# Design review: a minibinder for an actinomycete winged helix-turn-helix domain-containing protein

Target sequence: MPPAPFRAQRSPSDRPCQSKHAPANIHLQVLEAGVDEDIPTGDELVALLATLASPHRMRVVAALAGGRNYVSQLARDLGISRALLQVHLKKLEASGLVVSSLEVSEDGKAMNYYELVPFSVRLTPETIERASATLTP

Starting binder, 68 residues: SSSKMNREEKKKLLKKYKKELREIAREKGIPEDELEDILEVLEELIEKNPPNEEIYEKFVDEVAEYYD

Folding the sequences together gives this model.
Amino acid sequence: MPPAPFRAQRSPSDRPCQSKHAPANIHLQVLEAGVDEDIPTGDELVALLATLASPHRMRVVAALAGGRNYVSQLARDLGISRALLQVHLKKLEASGLVVSSLEVSEDGKAMNYYELVPFSVRLTPETIERASATLTP
Amino acid sequence: SSSKMNREEKKKLLKKYKKELREIAREKGIPEDELEDILEVLEELIEKNPPNEEIYEKFVDEVAEYYD
Repeated sequence: MPPAPFRAQRSPSDRPCQSKHAPANIHLQVLEAGVDEDIPTGDELVALLATLASPHRMRVVAALAGGRNYVSQLARDLGISRALLQVHLKKLEASGLVVSSLEVSEDGKAMNYYELVPFSVRLTPETIERASATLTP
Repeated sequence: SSSKMNREEKKKLLKKYKKELREIAREKGIPEDELEDILEVLEELIEKNPPNEEIYEKFVDEVAEYYD
């Protein structure tokens, strides 16, 4: 289990600036207000794990790891229909792991792009213990 | 009403295929929150397409196969 295999980060600026160790993606943990920038709240960790506990959604994340992509191409890359891909993208977007944008290509076509929100979570019994302190009933 | 003929048929198709998707979710163990997303996509498909059952049958079949 690599501590930061993703190691970096933000798709709009993959490596252009710097893909530092602990990128802004720890904000998945509401870390902009968190006590520990590396540790999500318990409820956030549960939501993150539930979202990623799907080989299907892991494949979507992996396909976006190299950069943003538009929906039709992403569906072709994954070998699934656009409709089924939308199921997974809705879940990922609701969890804050992807964002979408609508752009007009040079030939005038509207392109619905998705890109990862960089994230990095270290899972150990210790980090789970600390996150568990904020679980709601 | 005449301008809503496809709408009434779409409501009928939605009811039919929601029932099928709920059964598939029970059989495959699809979590409830994920089923909600699947049903939402079905609604969008039916709203944006003609009442062509082939479209919805293919979506239902793909869901069943993908969650095998």

The site centred on the target helix bearing Ala83, Leu84, Gln86, Val87, His88, Lys90 and Lys91, together with Ser54, His56, Arg57 and Ser81. The binder met it with helices 2 and 3.

All structures and outcomes were computed, and nothing was measured in a laboratory. Each step was made on and compared with the template, meaning the best design up to that point.

## The hydrophobic patch around target Ala83 and Val87

With p.Ile38Trp, the binder was predicted to grip the target worse. Ile38, on binder helix 2, had rested against target Val87. The variant could not be placed reliably, so crowding by the large indole ring was only a possible explanation. The starting design remained the template.

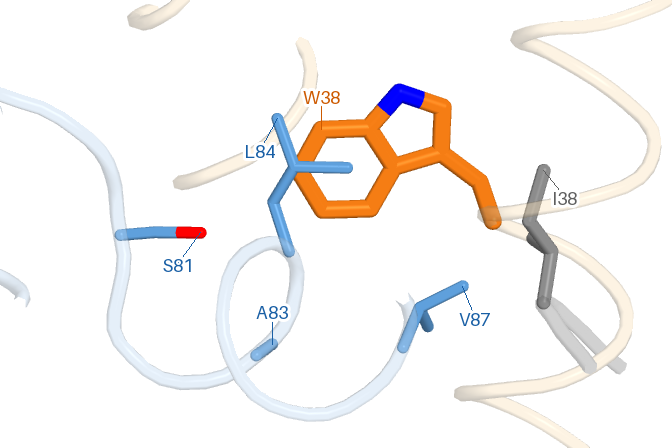
The p.Ile38Trp substitution, with the old side chain in gray, the new one in orange, and target Ser81, Ala83, Leu84 and Val87 in blue. Dashes in these pictures mark polar contacts in a single prediction; the text follows the consensus of the predictions, so the two can differ.

Following p.Val41Arg, the binder was expected to bind less tightly. Val41, also on helix 2, had nestled among target Ala83, Gln86, Val87 and Lys90. No dependable arrangement emerged for the variant, but a long, positive side chain plausibly suited neither the nonpolar surface nor the nearby lysine. Valine was kept.

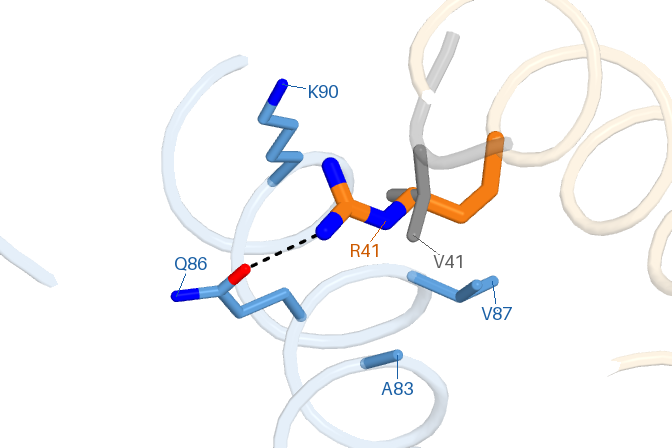
The p.Val41Arg substitution beside target Ala83, Gln86, Val87 and Lys90.

The next step evaluated p.Glu34Val, p.Glu40Ile and p.Val41Ile, and predicted binding was weaker than the template's. Along binder helix 2, Glu34 had formed a salt bridge with target Arg57, Glu40 had done so with target Lys90, and Val41 had covered the hydrophobic patch. Removing the charges may have hurt, but the variant's placement was uncertain and no substitution could be blamed individually. None was retained.

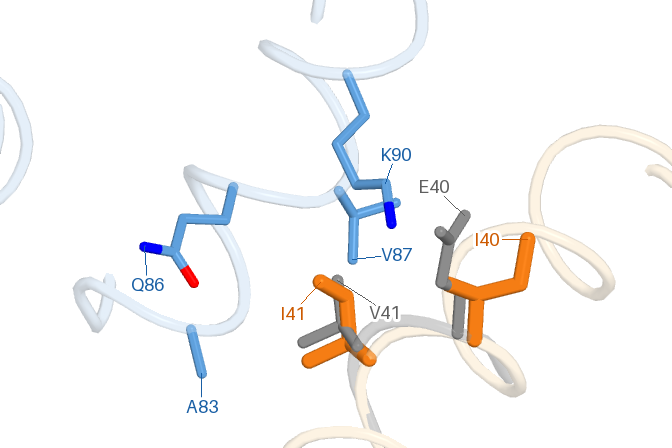
The p.Val41Ile and p.Glu40Ile substitutions with target Ala83, Gln86, Val87 and Lys90.

The p.Phe59Ile form of the binder gripped the target less tightly in the prediction. Phe59, on binder helix 3, had lain against target Ala83. The shorter, branched isoleucine may have lacked the ring's reach, though there was no trustworthy model of the complex to confirm this. Phenylalanine stayed.

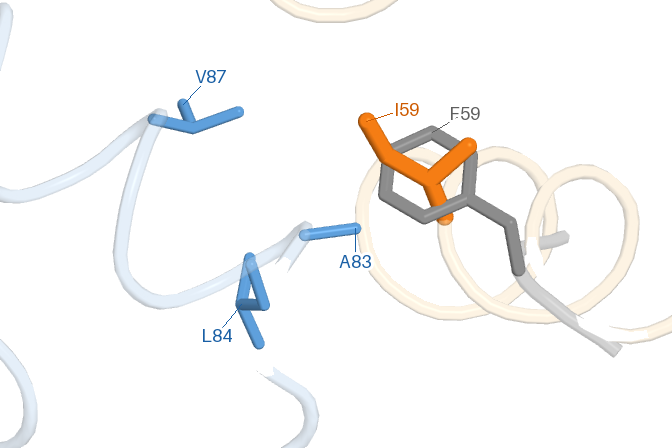
The p.Phe59Ile substitution near target Ala83, Leu84 and Val87.

## Target His56 and His88

The verdict on p.Tyr66Glu was greatly improved predicted binding. Near the end of binder helix 3, Tyr66 had hydrogen-bonded to target His56 through both backbone and side chain, and had touched His56, Ile80, Leu84 and His88. Glutamate hydrogen-bonded to His88 as well as His56 and stayed against both and Leu84. The backbone bond and Ile80 contact disappeared, as did the contact of binder Glu62 with target Leu84. A carboxylate able to accept hydrogen bonds from both histidines probably suited this spot better than an aromatic ring. This design became the template.

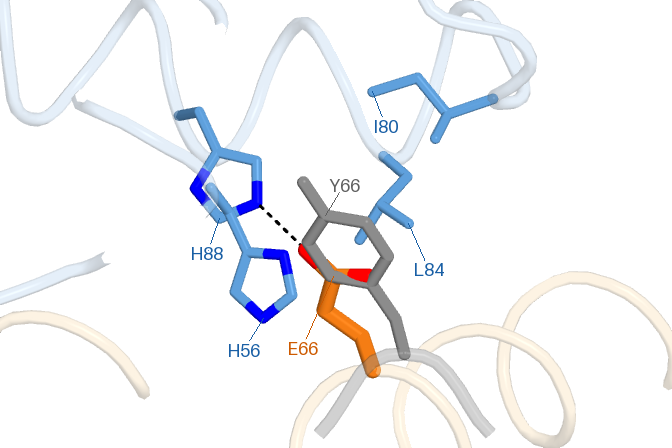
The p.Tyr66Glu substitution among target His56, Ile80, Leu84 and His88.

A further change was made there, p.Glu66Asp, and the computed outcome for binding was a decline. Aspartate left the histidines, lying against target Ile80, Ser81 and Leu84 and hydrogen-bonding to Ser81. The binder shifted: its Asp37 gained salt bridges with target Arg57 and Lys91, while its Asp33 and Glu40 lost theirs. The charge was unchanged, which suggested that glutamate's extra methylene was needed to reach the histidines. Glu66 was kept.

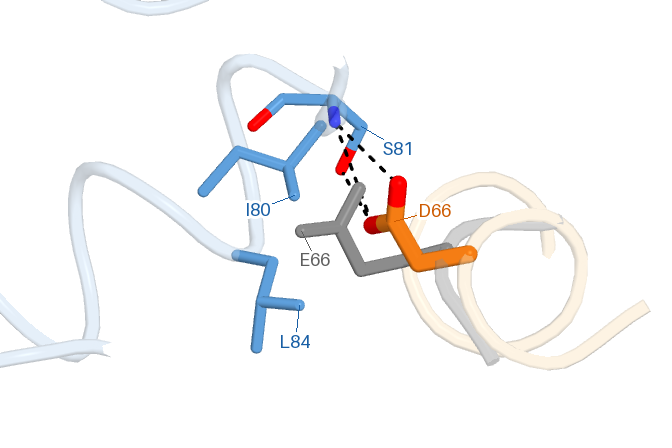
The p.Glu66Asp substitution with target Ile80, Ser81 and Leu84, the old binder overlaid on the new pose.

## Target Val87, Lys90 and Lys91

With p.Asp37Ile, the binder was predicted to grip the target far better. Asp37, on binder helix 2, had leaned only on target Lys90, whereas isoleucine lay against Val87, Lys90 and Lys91. Lysine carries a long hydrocarbon stem beneath its charge, and these stems likely joined Val87 in a surface that welcomed a nonpolar partner. The substitution entered the template.

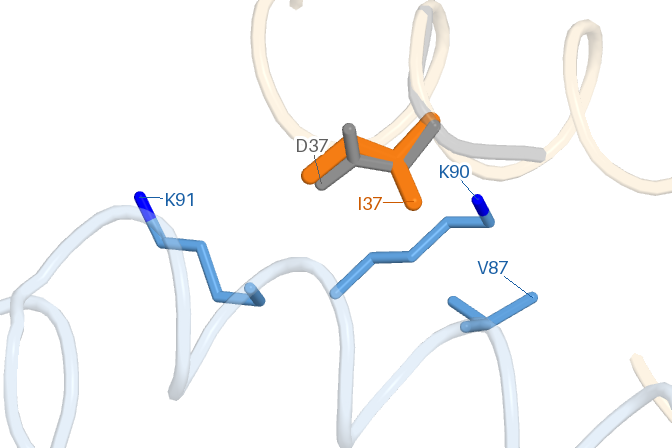
The p.Asp37Ile substitution beside target Val87, Lys90 and Lys91.

## The binder's periphery

Following p.Glu20Gln, p.Lys48Glu and p.Asn49Tyr, the binder was expected to bind about as tightly as the template. These positions, in helix 1, helix 2 and a loop respectively, had no consistent contact with the target before or after, which probably explained why even a charge reversal was tolerated. The set was not carried forward.

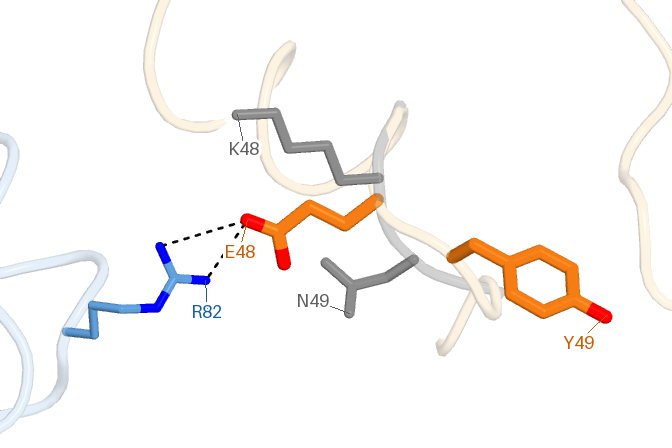
The p.Lys48Glu and p.Asn49Tyr substitutions with target Arg82.

When p.Ser1Asn was evaluated, modelled binding was about as strong as the template's. Neither small polar residue engaged the target steadily from the binder's amino terminus, and serine stayed.

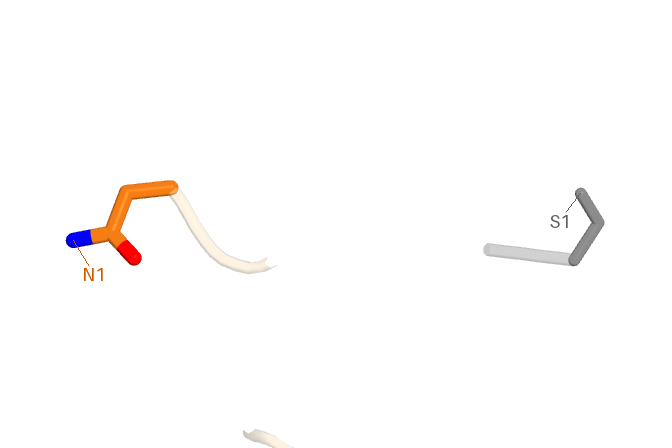
The p.Ser1Asn substitution, with the old binder overlaid on the new pose and no target residue near enough to draw.

## Binder helix 3 beside target Ser81 and Leu84

The p.Glu62Thr form of the binder was predicted to grip the target far less tightly. Binder Glu62 had hydrogen-bonded to target Ser81, while threonine rested against Leu84 instead. Threonine was presumably too short to reach the serine, and the new packing did not appear to compensate. The template kept Glu62.

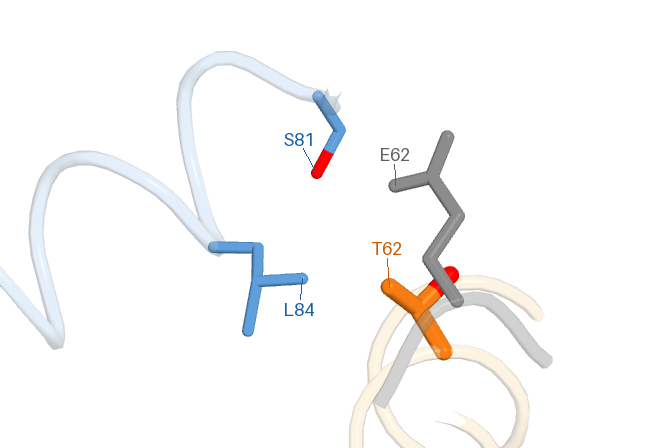
The p.Glu62Thr substitution near target Ser81 and Leu84.

The verdict on p.Asn52Asp, p.Glu53Asp and p.Val63Ile was improved binding in the model. Binder positions 52, in a loop, and 53, in helix 3, made no lasting target contact in either form. Val63 had made none either, but isoleucine grazed target Leu84 and Val87, and binder Glu34 gained contact with target Lys91. The added carbon may have filled out the edge of the hydrophobic patch, although no variant separated the substitutions. All three joined the template.

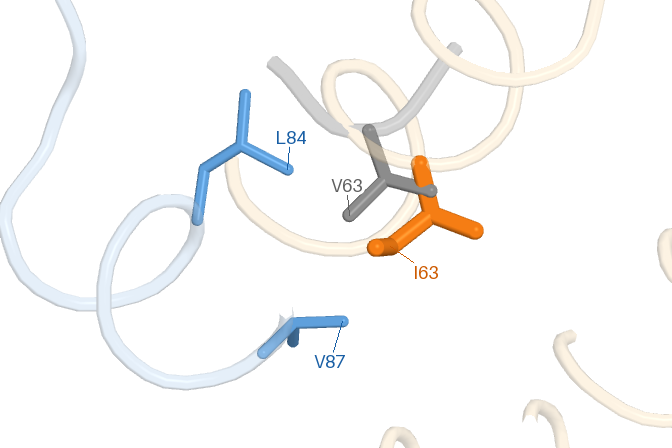
The p.Val63Ile substitution beside target Leu84 and Val87.

## The face of binder helix 2 and its neighbours

The binder then received p.Glu34Ala, and the outcome for predicted binding was a steep decline. Glu34 had paired with target Arg57 and lain against Lys91, and alanine held on to neither. Binder Leu45 also left target Ala83, and binder Glu66 lost its Leu84 contact and His88 hydrogen bond, although binder Glu62 gained a bond to the backbone of target Ser81. The salt bridge may therefore have steadied the wider interface. Glu34 was retained.

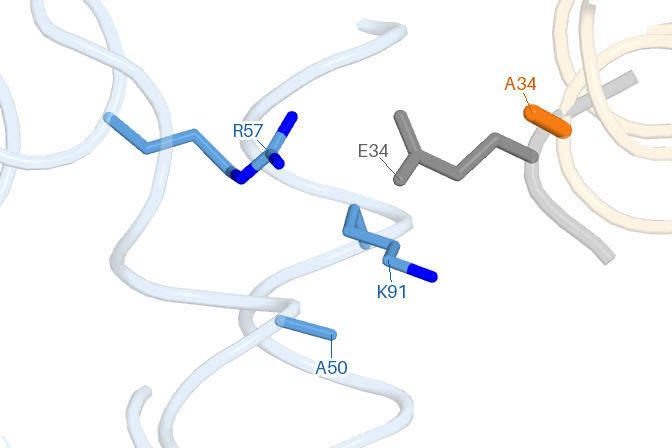
The p.Glu34Ala substitution with target Ala50, Arg57 and Lys91.

With p.Glu44Leu, the binder's computed grip was far worse. A salt bridge to target Lys90 gave way to a glancing touch. Binder Glu34 switched its salt bridge from target Arg57 to Lys91, and binder Leu45 and Glu66 parted from target Ala83 and Leu84 respectively, while binder Glu62 engaged target Ser81 more fully. Unlike position 37, this position seemed to depend on the lysine's charged tip. The substitution was dropped.

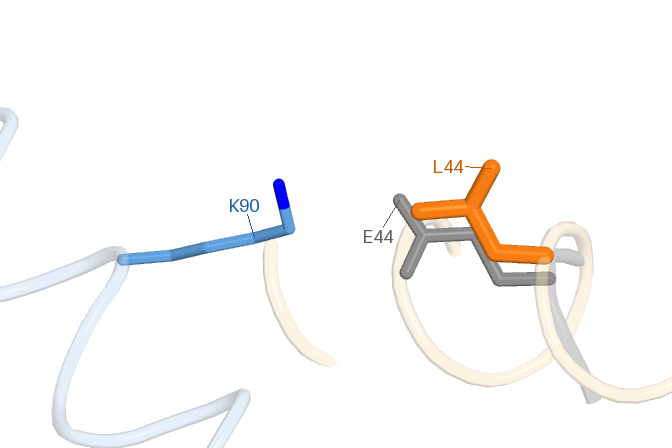
The p.Glu44Leu substitution beside target Lys90.

Following p.Glu34Asp, p.Glu40Arg and p.Val41Glu, the binder was expected to bind less tightly. Asp34 paired with target Lys91 instead of Arg57 and touched Val87, while Arg40 lost glutamate's faint contact with target Lys90. Glu41 stayed against target Ala83, formed a salt bridge with Arg82 and hydrogen-bonded to Gln86, but left Val87 and Lys90. The binder moved, and its Asp33 and Glu44 lost their salt bridges. The new polar contacts apparently did not repay these losses, though each substitution's share was unknown. The template stood.

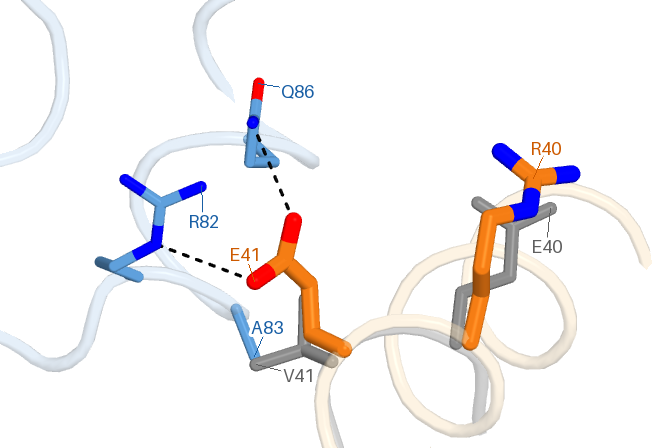
The p.Val41Glu and p.Glu40Arg substitutions with target Arg82, Ala83 and Gln86, the old binder overlaid on the new pose.

Another step evaluated p.Ile37Val, and predicted binding was weaker than the template's. Valine touched target Val87, Lys90 and Lys91 as isoleucine had, and the backbone of binder Glu66 gained a hydrogen bond to target His56. The contacts did not explain the decline, though the smaller side chain may have buried less surface. Isoleucine stayed.

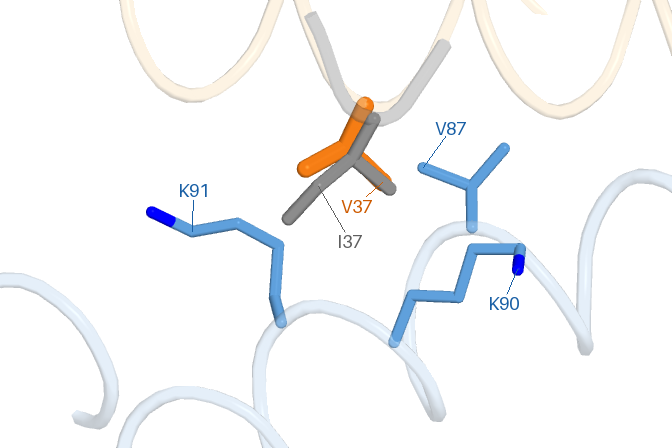
The p.Ile37Val substitution among target Val87, Lys90 and Lys91.

The form carrying p.Glu34Asp, p.Glu40Thr and p.Phe59Leu gripped the target far less tightly in the prediction. Asp34 again paired with target Lys91 rather than Arg57, and binder Asp33 again lost its own bridge to that lysine. Thr40 skimmed target Lys90 much as glutamate had. On helix 3, Leu59 kept target Ala83 but lost Val87, which phenylalanine reached in this template. Shorter side chains at 34 and 59 were plausible causes, but their effects could not be separated. The set was discarded.

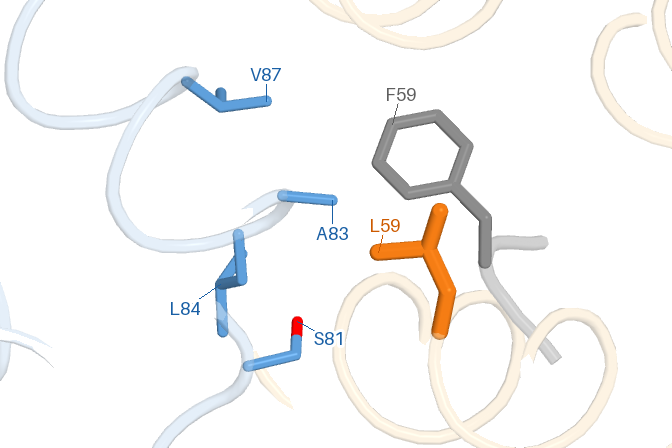
The p.Phe59Leu substitution near target Ser81, Ala83, Leu84 and Val87.

## The whole interface

The best design carried p.Asp37Ile, p.Asn52Asp, p.Glu53Asp, p.Val63Ile and p.Tyr66Glu. It was predicted to bind far better than the starting binder, and its interface was modelled with confidence.

Final sequence: SSSKMNREEKKKLLKKYKKELREIAREKGIPEDELEIILEVLEELIEKNPPDDEIYEKFVDEIAEEYD

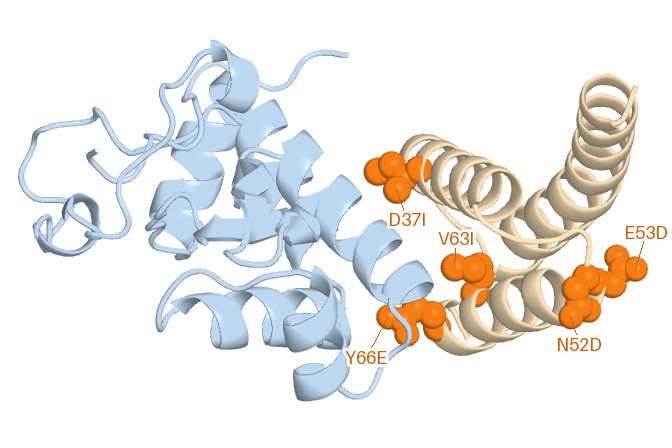
The final complex, with the target in pale blue, the binder in pale orange and side chains that differ from the start as orange spheres.

The predictions favored a nonpolar centre over target Ala83, Val87 and the lysine stems, supplied by binder Ile37, Ile38, Val41, Leu45 and Phe59. Isoleucine outperformed both aspartate and valine at 37. Around that centre they favored glutamates, apparently for reach as well as charge: binder Glu34 for target Arg57, Glu44 for Lys90, Glu62 for Ser81, and Glu66 for His56 and His88. Binder Asp33 paired with target Lys91, but like Leu45 it was never varied, and Ile63 was favored only as part of a set.

The predictions argued against tryptophan at binder position 38, arginine at 41 and isoleucine at 59, and against shortening or neutralizing the glutamates at 34, 44, 62 and 66.